# Designing a minibinder against a lipid A deacylase

The target was a lipid A deacylase from a Gammaproteobacteria bacterium, possibly a single domain of the full protein. The site was a largely hydrophobic patch of its strands, with loops and positively charged side chains along one edge.

Target sequence: MRPVSIWPHVMLCTILAVPTRALSGMTVALGADSHSHSDVHMVRLAIRRSWQRTWLADGDWYLSGHWAFELGAWSGNEGAAGSKTLVDAGAGAVVRLRRKASAEGGAIPFVEAGTGAYILSGTTIGGRELSSALQFGSHLGAGLLFGHGRRYELGWRFLHFSNARIEKPNDGFNFNLIYFGRRF

Starting binder, 66 residues: DDDDDDEFDEEQDRKFIAVALAVLALASQGNFDEAIKKLRDYLKNNPDDEDAKSFLQAWQALRAAQ

The predicted pose of the binder on its target:
Amino acid sequence: MRPVSIWPHVMLCTILAVPTRALSGMTVALGADSHSHSDVHMVRLAIRRSWQRTWLADGDWYLSGHWAFELGAWSGNEGAAGSKTLVDAGAGAVVRLRRKASAEGGAIPFVEAGTGAYILSGTTIGGRELSSALQFGSHLGAGLLFGHGRRYELGWRFLHFSNARIEKPNDGFNFNLIYFGRRF
Amino acid sequence: DDDDDDEFDEEQDRKFIAVALAVLALASQGNFDEAIKKLRDYLKNNPDDEDAKSFLQAWQALRAAQ
């Protein structure tokens, strides 16, 4: 046995696989502000790292979760000033409840909730003052796992941002997003 | 060699992801008819893509629920 000749290839394959094993999936989400005149559009990219633990409290559904690391781009209508773009970066946790049911070849439904912290590149968009570059985001979502090995996701999210330091009203910024994901 | 087999699988996965993202973009703009048409045109040229068939079924289920 000559483990020396295999060792460099195993090391290289392990090194190349580490980013993939550290990631449990990637998503792209698209959507817009669910409120009136702001007309803010959003694109979000995320990578995920699944938790290893699951919770199986009852029968057909189980709880799982993941860390999410996100980049967002915001495009807002500024009226006469034209348009404005902000970017954000953030991280959060998502808890997901999904069916164990196994109609093979069938889509598997899930619901999820998540929360995180985000840093914005600016504090104004769509003619509005956000007051803080630090924002907290929460979302509710639902979707389907589908495809070979259930490696893909199609879903919907309602994403709510709130200002951490502001006693501003309850409205915040709300987005309706659809998203596509690939699981690893 | 073995890389060709892996590359073929990756190529099909990449092709499906590309059309899926285009379909998602159309749907996010409210252009659901155009999104479904794009997916059906893809399947016409890729009739063995089972992931794309599942994706179309998911969109049809969403439309039927409306």
């Amino acid at each position: 046995m000559r483990p020396v000749s295999i060792w460099p290839h195993v090391m290289l394959c392990t090194i190349l696989a580490v980013p993939t094993r550290a990631l449990s999936g990637m998503t792209v989400a698209l959507g817009a502000d669910s409120h009136s005149h702001s007309d803010v559009h959003m694109v979000r990219l995320a990578i995920r790292r699944s938790w290893q633990r699951t919770w199986l409290a009852d029968g057909d559904w189980y709880l799982s979760g993941h860390w999410a690391f996100e980049l967002g781009a915001w495009s807002g209508n500024e009226g006469a000033a034209g348009s404005k773009t902000l970017v954000d970066a953030g991280a959060g946790a998502v808890v997901r409840l999904r069916r164990k049911a196994s109609a093979e070849g069938g889509a598997i439904p899930f619901v999820e909730a998540g929360t995180g912290a985000y840093i914005l590149s600016g504090t104004t968009i769509g003619g509005r003052e956000l007051s803080s570059a630090l924002q907290f985001g929460s979302h509710l979502g639902a979707g389907l796992l589908f495809g070979h090995g259930r490696r893909y996701e199609l879903g919907w999210r309602f994403l709510h941002f709130s200002n951490a330091r502001i006693e501003k009203p309850n409205d915040g910024f709300n987005f309706n997003l659809i998203y596509f994901g690939r699981r690893f | 060699d073995d890389d060709d087999d892996d590359e073929f699988d990756e190529e099909q996965d990449r092709k499906f992801i590309a059309v899926a993202l285009a379909v998602l973009a159309l749907a996010s703009q409210g252009n659901f008819d155009e999104a479904i048409k794009k997916l059906r045109d893809y399947l016409k040229n890729n009739p063995d893509d089972e992931d794309a068939k599942s994706f179309l079924q998911a969109w049809q289920a969403l439309r039927a629920a409306q």

All structures and binding effects below came from prediction and are presumably reasonable guesses, but none was measured.

The starting binder met the site with helices 1 and 3. From helix 1, F16, I17 and A20 gathered around the target's F180, while L21, L24 and S28 covered the area around its V28, L30 and I178. From helix 3, F55 and W59 lay against target L154. At the edge, binder D13 paired with target R182, and binder D51 hydrogen-bonded to the backbone of target H148. Each candidate was made from, and compared with, the best design so far, called the incumbent.

## Candidate 1: L21R

Binder L21, in helix 1, rested against the target's V28. Predicted affinity for the L21R variant fell sharply, and the starting design remained the incumbent.

The arginine lay against target H9 and C13 instead of V28. Binder W59 gained target I178, but binder I17, L24 and S28 lost their contacts with target Y152, Y179 and I178, respectively. A charged side chain probably suited this nonpolar spot poorly and shifted the way helix 1 sat.

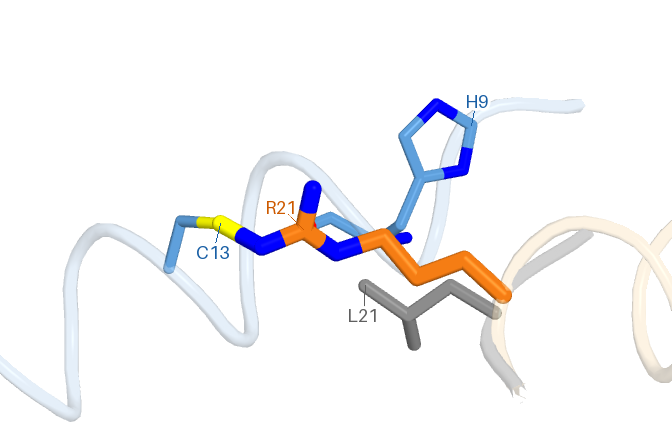
L21R near target H9 and C13, with the old binder laid onto the new pose; in close-ups the old side chain is gray, the new one orange and target residues blue. Here and below, any dashes link polar atoms that lie close in one sampled model; the text counts only contacts that most of the models share.

## Candidate 2: D13E and L21I

Both edits fell in helix 1, where D13 formed a hydrogen bond to target Y152 and a salt bridge with target R182, and L21 leaned on target V28. Binding was evaluated for the pair, which helped in the prediction. Both edits were carried forward in the new incumbent.

E13 kept the hydrogen bond and salt bridge and also lay against Y152, while I21 only grazed V28. Glutamate's extra methylene may have added contact with the ring without sacrificing the charge pair, but this candidate alone could not separate the two edits.

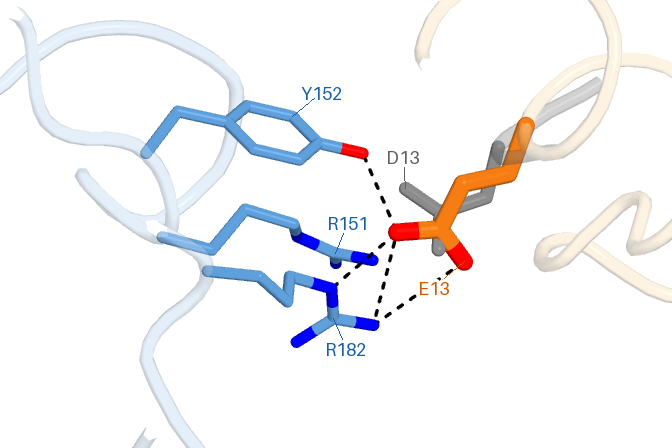
D13E with target R151, Y152 and R182.

## Candidate 3: A58L

Binder A58, in helix 3, made only faint contact with the target's L144, F146 and L154. For the A58L variant, binding to the target probably improved, and it became the incumbent.

The leucine settled against those same residues, although binder L62 lost its contact with L154. The likely explanation was that alanine had left room above a hydrophobic patch, which a larger aliphatic side chain could fill, burying more nonpolar surface.

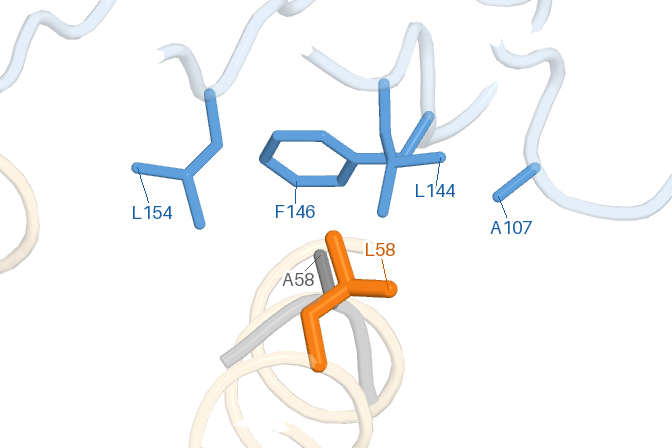
A58L with target A107, L144, F146 and L154.

## Candidate 4: E7P and D33A

Neither E7, in the binder's N-terminal loop, nor D33, in helix 2, had a steady contact with the target. With E7P and D33A, the binder's engagement was likely to be preserved. The incumbent stayed.

The proline and alanine also remained clear of the target. The two negative charges they replaced presumably faced solvent and contributed little to the interface.

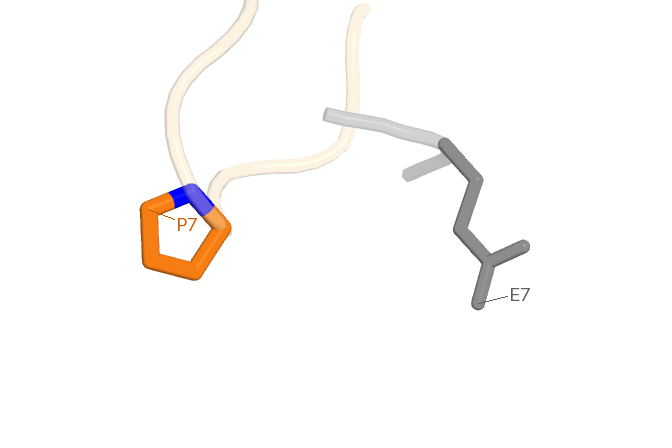
E7P, with the old binder laid onto the new pose and no target residue close enough to draw.

## Candidate 5: D6R

Binder D6 belonged to the acidic N-terminal stretch and had no lasting target partner. Predicted affinity for the D6R variant stayed about the same, and the edit was not kept.

The arginine found no partner either. Even a charge reversal seemed to matter little in a loop lying off the interface.

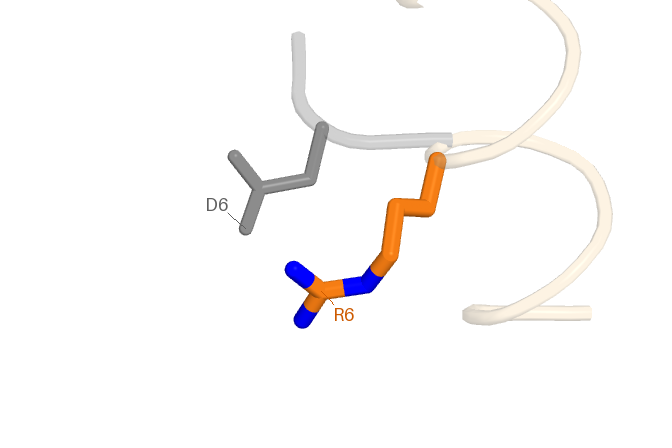
D6R, with no target residue within drawing range.

## Candidate 6: D3N and D6R

Binder D3, like D6, sat in the N-terminal loop without a steady hold on the target. Binding was evaluated for the two edits together, which neither helped nor hurt the prediction. The incumbent was unchanged.

Neither N3 nor R6 engaged the target. Neutralizing one acid on top of reversing another made no evident difference, suggesting that the site was not drawing on these charges.

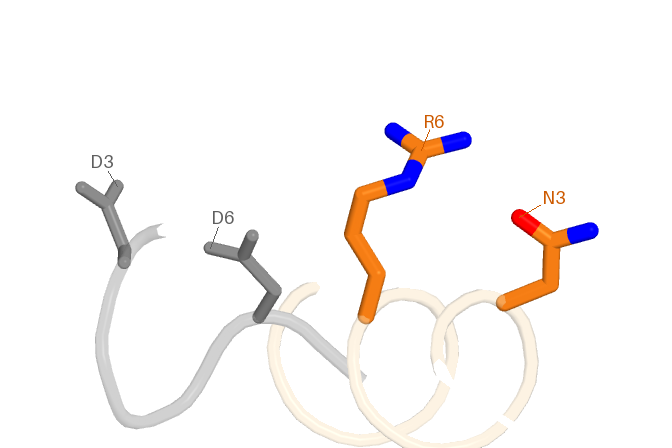
D3N and D6R, with no target residue near enough to show.

## Candidate 7: A61G

Binder A61 lay toward the end of helix 3 and made no consistent target contact. For the A61G variant, binding probably persisted much as before, so alanine was retained.

The glycine was also out of contact. Glycine generally makes a helix less stable, but any such cost so near the end of the chain did not show in predicted binding.

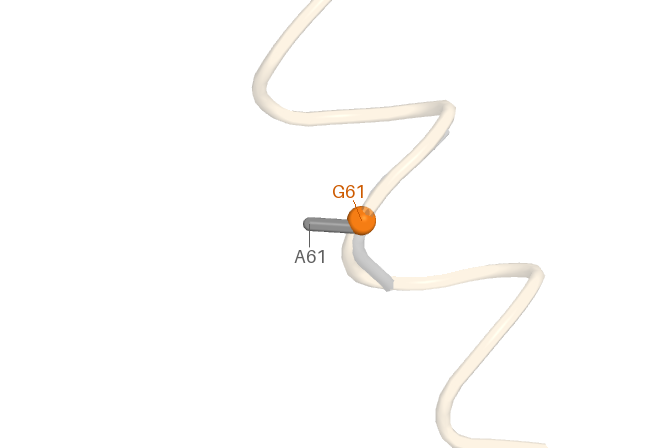
A61G, with no target residue close enough to draw.

## Candidate 8: S54A

In the incumbent, S54 of helix 3 just brushed the target's F146. With S54A, engagement with the target was expected to hold about level, and the edit was not adopted.

Alanine touched F146 just as lightly, and binder I17 lost its contact with target Y152. The serine hydroxyl had made no hydrogen bond to the target, which probably explained why it was dispensable.

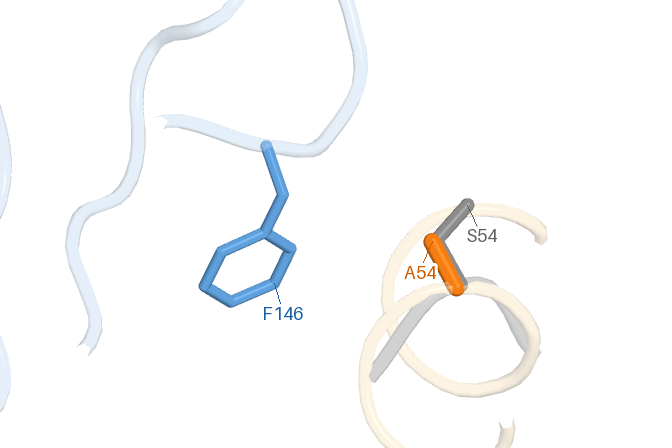
S54A beside target F146, with the old binder laid onto the new pose.

## Candidate 9: A18P

Binder A18 sat within helix 1, with no steady target contact. Predicted affinity for the A18P variant was essentially unchanged, and the incumbent stood.

The proline gained no stable contact, and binder F16 came away from target F146. Proline lacks the backbone NH needed for helical hydrogen bonding, so a penalty would have been unsurprising. The contacts did not explain the tolerance, which said little about how well such a helix would fold.

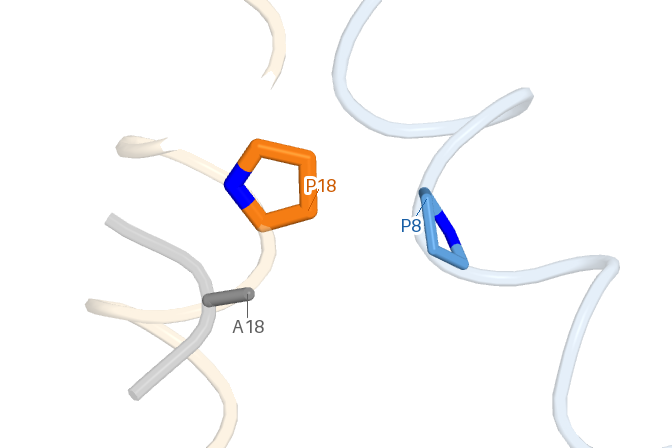
A18P with target P8.

## Candidate 10: A27L

Binder A27, late in helix 1, skimmed the target's I178. Binding was evaluated for A27L, which hurt it in the prediction. Alanine was kept.

Despite its size, the leucine still only skimmed I178, and binder L24 lost its contact with target V28. Unlike position 58, this position apparently offered no hollow to fill, and the added bulk may have nudged the helix out of place.

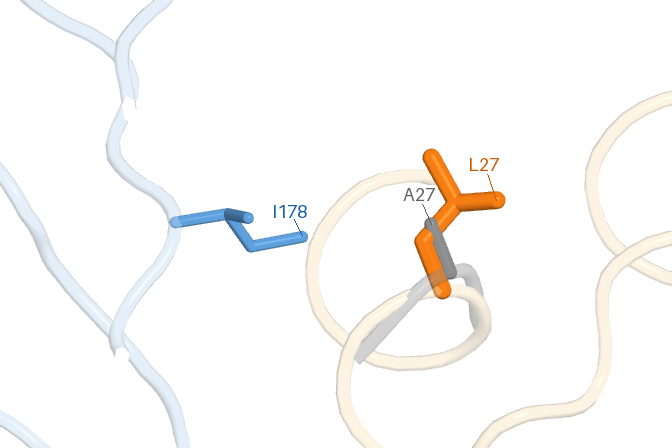
A27L beside target I178.

## Candidate 11: F16I

Binder F16, in helix 1, nestled among the target's aromatic F146, Y152 and F180. For the F16I variant, binding probably deteriorated, and the edit was dropped.

Isoleucine retained only a light touch on Y152. Neighboring binder I17 lost both Y152 and F180, though binder E13 added close contact with target R182. Hydrophobicity alone seemed insufficient here: the shorter, branched side chain probably could not span the aromatic cluster as the flat ring had.

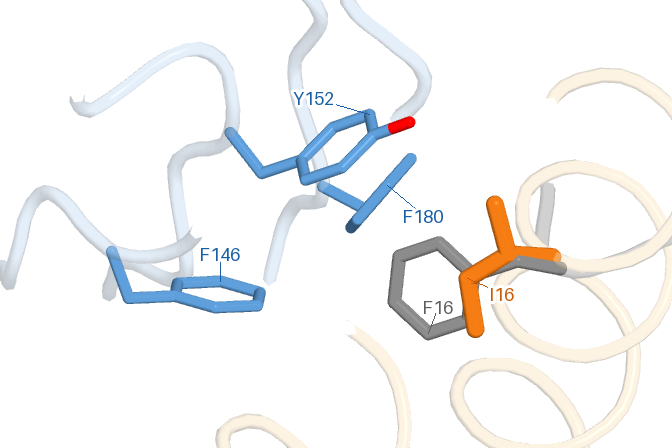
F16I with target F146, Y152 and F180.

## Candidate 12: I21L

Binder I21 sat against target V28 in the incumbent, and this edit restored the original leucine. With I21L, engagement was likely to be preserved, so isoleucine stayed.

Leucine contacted V28 and F180, while binder L24 lost V28. Either aliphatic residue appeared to serve where arginine had not, and the result pointed to D13E as the probable source of the gain in candidate 2. It also showed that losing the contact between L24 and V28 need not be costly, so that loss was an incomplete explanation for candidate 10.

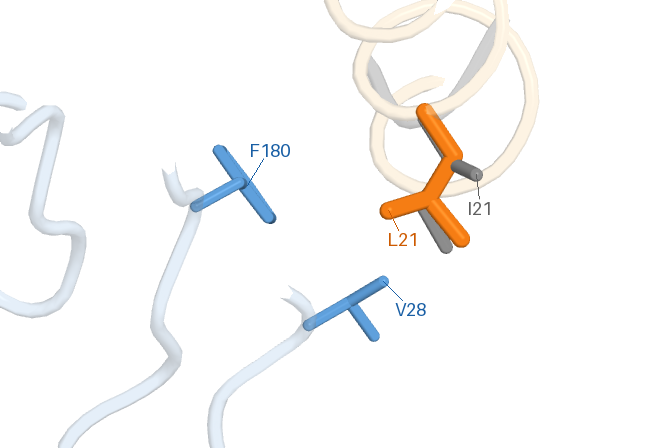
I21L with target V28 and F180.

## Candidate 13: D6R and E7P

Binder D6 and E7, neighbors in the N-terminal loop, both lacked steady target contacts. Predicted affinity for the double variant remained about the same, and neither edit was carried forward.

P7 stayed away from the target, while R6 came near the like charge of target R151. A flexible loop could presumably accommodate that approach at little cost.

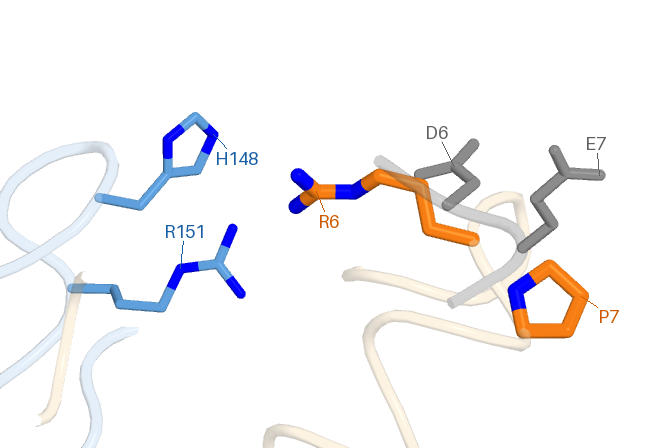
D6R and E7P with target H148 and R151.

## Candidate 14: A27L and Q60E

Binder A27 lightly touched target I178, and Q60, in helix 3, had no regular target contact. Binding was evaluated for the combination, which was predicted to weaken it. The incumbent remained.

L27 again made only glancing contact with I178, binder L24 again lost target V28, and E60 found no partner. Since A27L had been unfavorable alone, it was the likely cause, with no sign that Q60E compensated.

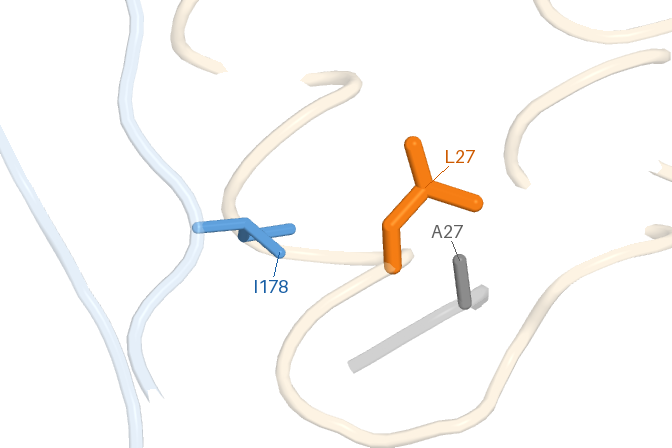
A27L beside target I178.

## Candidate 15: F55S

Binder F55, in helix 3, lay across the target's F146, L154 and F180. For the F55S variant, binding probably persisted largely unchanged, and phenylalanine was retained.

Serine contacted only F146, and binder L58 lost target L154. The contacts did not explain why giving up so much nonpolar packing had so little effect. A well-connected residue was evidently not always an essential one in these predictions.

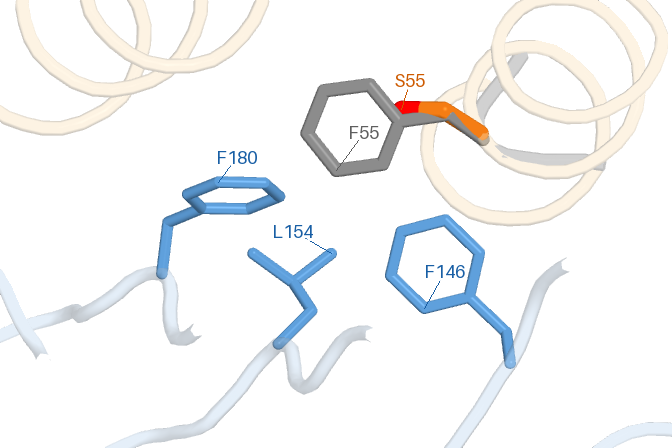
F55S with target F146, L154 and F180.

## Candidate 16: E13R

Binder E13 lay against target Y152, hydrogen-bonded to it and formed a salt bridge with target R182. With E13R, engagement was likely to be impaired, and the edit was rejected.

The arginine lost those interactions and lay against target R151, close to the positive charges of both R151 and R182. Binder D51 gained a salt bridge with R151, which did not make up the difference. Replacing attraction with repulsion at a position fixed in a helix was the probable cause, consistent with both acids having paired with R182.

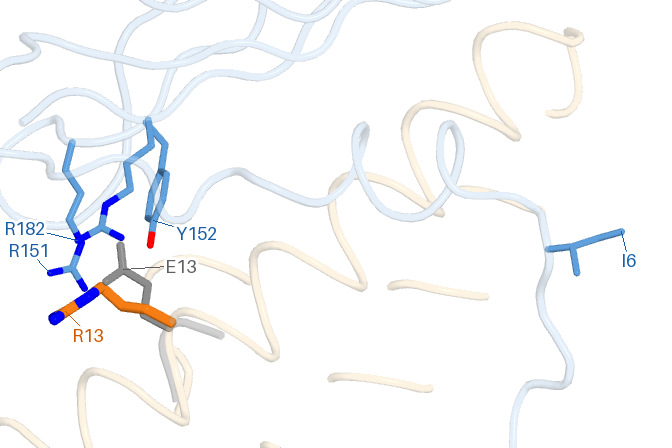
E13R with target I6, R151, Y152 and R182.

## The resulting design

The best design overall was candidate 3, carrying D13E, L21I and A58L. Its predicted binding was far better than that of the start, and its interface was modelled with confidence.

Final sequence: DDDDDDEFDEEQERKFIAVAIAVLALASQGNFDEAIKKLRDYLKNNPDDEDAKSFLQLWQALRAAQ

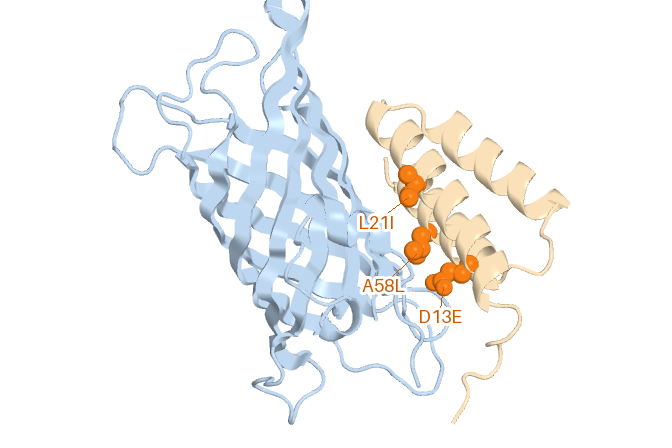
The whole final complex, with the target pale blue, the binder pale orange and side chains that differ from the start as orange spheres.

## What this target wants from a binder

The predictions favored nonpolar coverage of the strands, with an acid at the charged edge. Binder position 13 suited a negative side chain, probably glutamate over aspartate, to engage target Y152 and R182. Position 16 did better with phenylalanine than isoleucine among target F146, Y152 and F180. Position 58 favored leucine over alanine against target L144, F146 and L154, and position 21 accepted leucine or isoleucine over target V28.

Binder I17, A20, L24, S28, D51 and W59 completed the modelled interface but were never edited, so their preferences remained unknown. F55 also made broad contact, yet serine was tolerated there. Edits to the N-terminal loop and at positions 18, 33, 54 and 61 offered no predicted gain.

The changes to avoid, by these predictions, were arginine at position 21 above all, a positive charge at 13, loss of the ring at 16 and the added bulk of leucine at 27.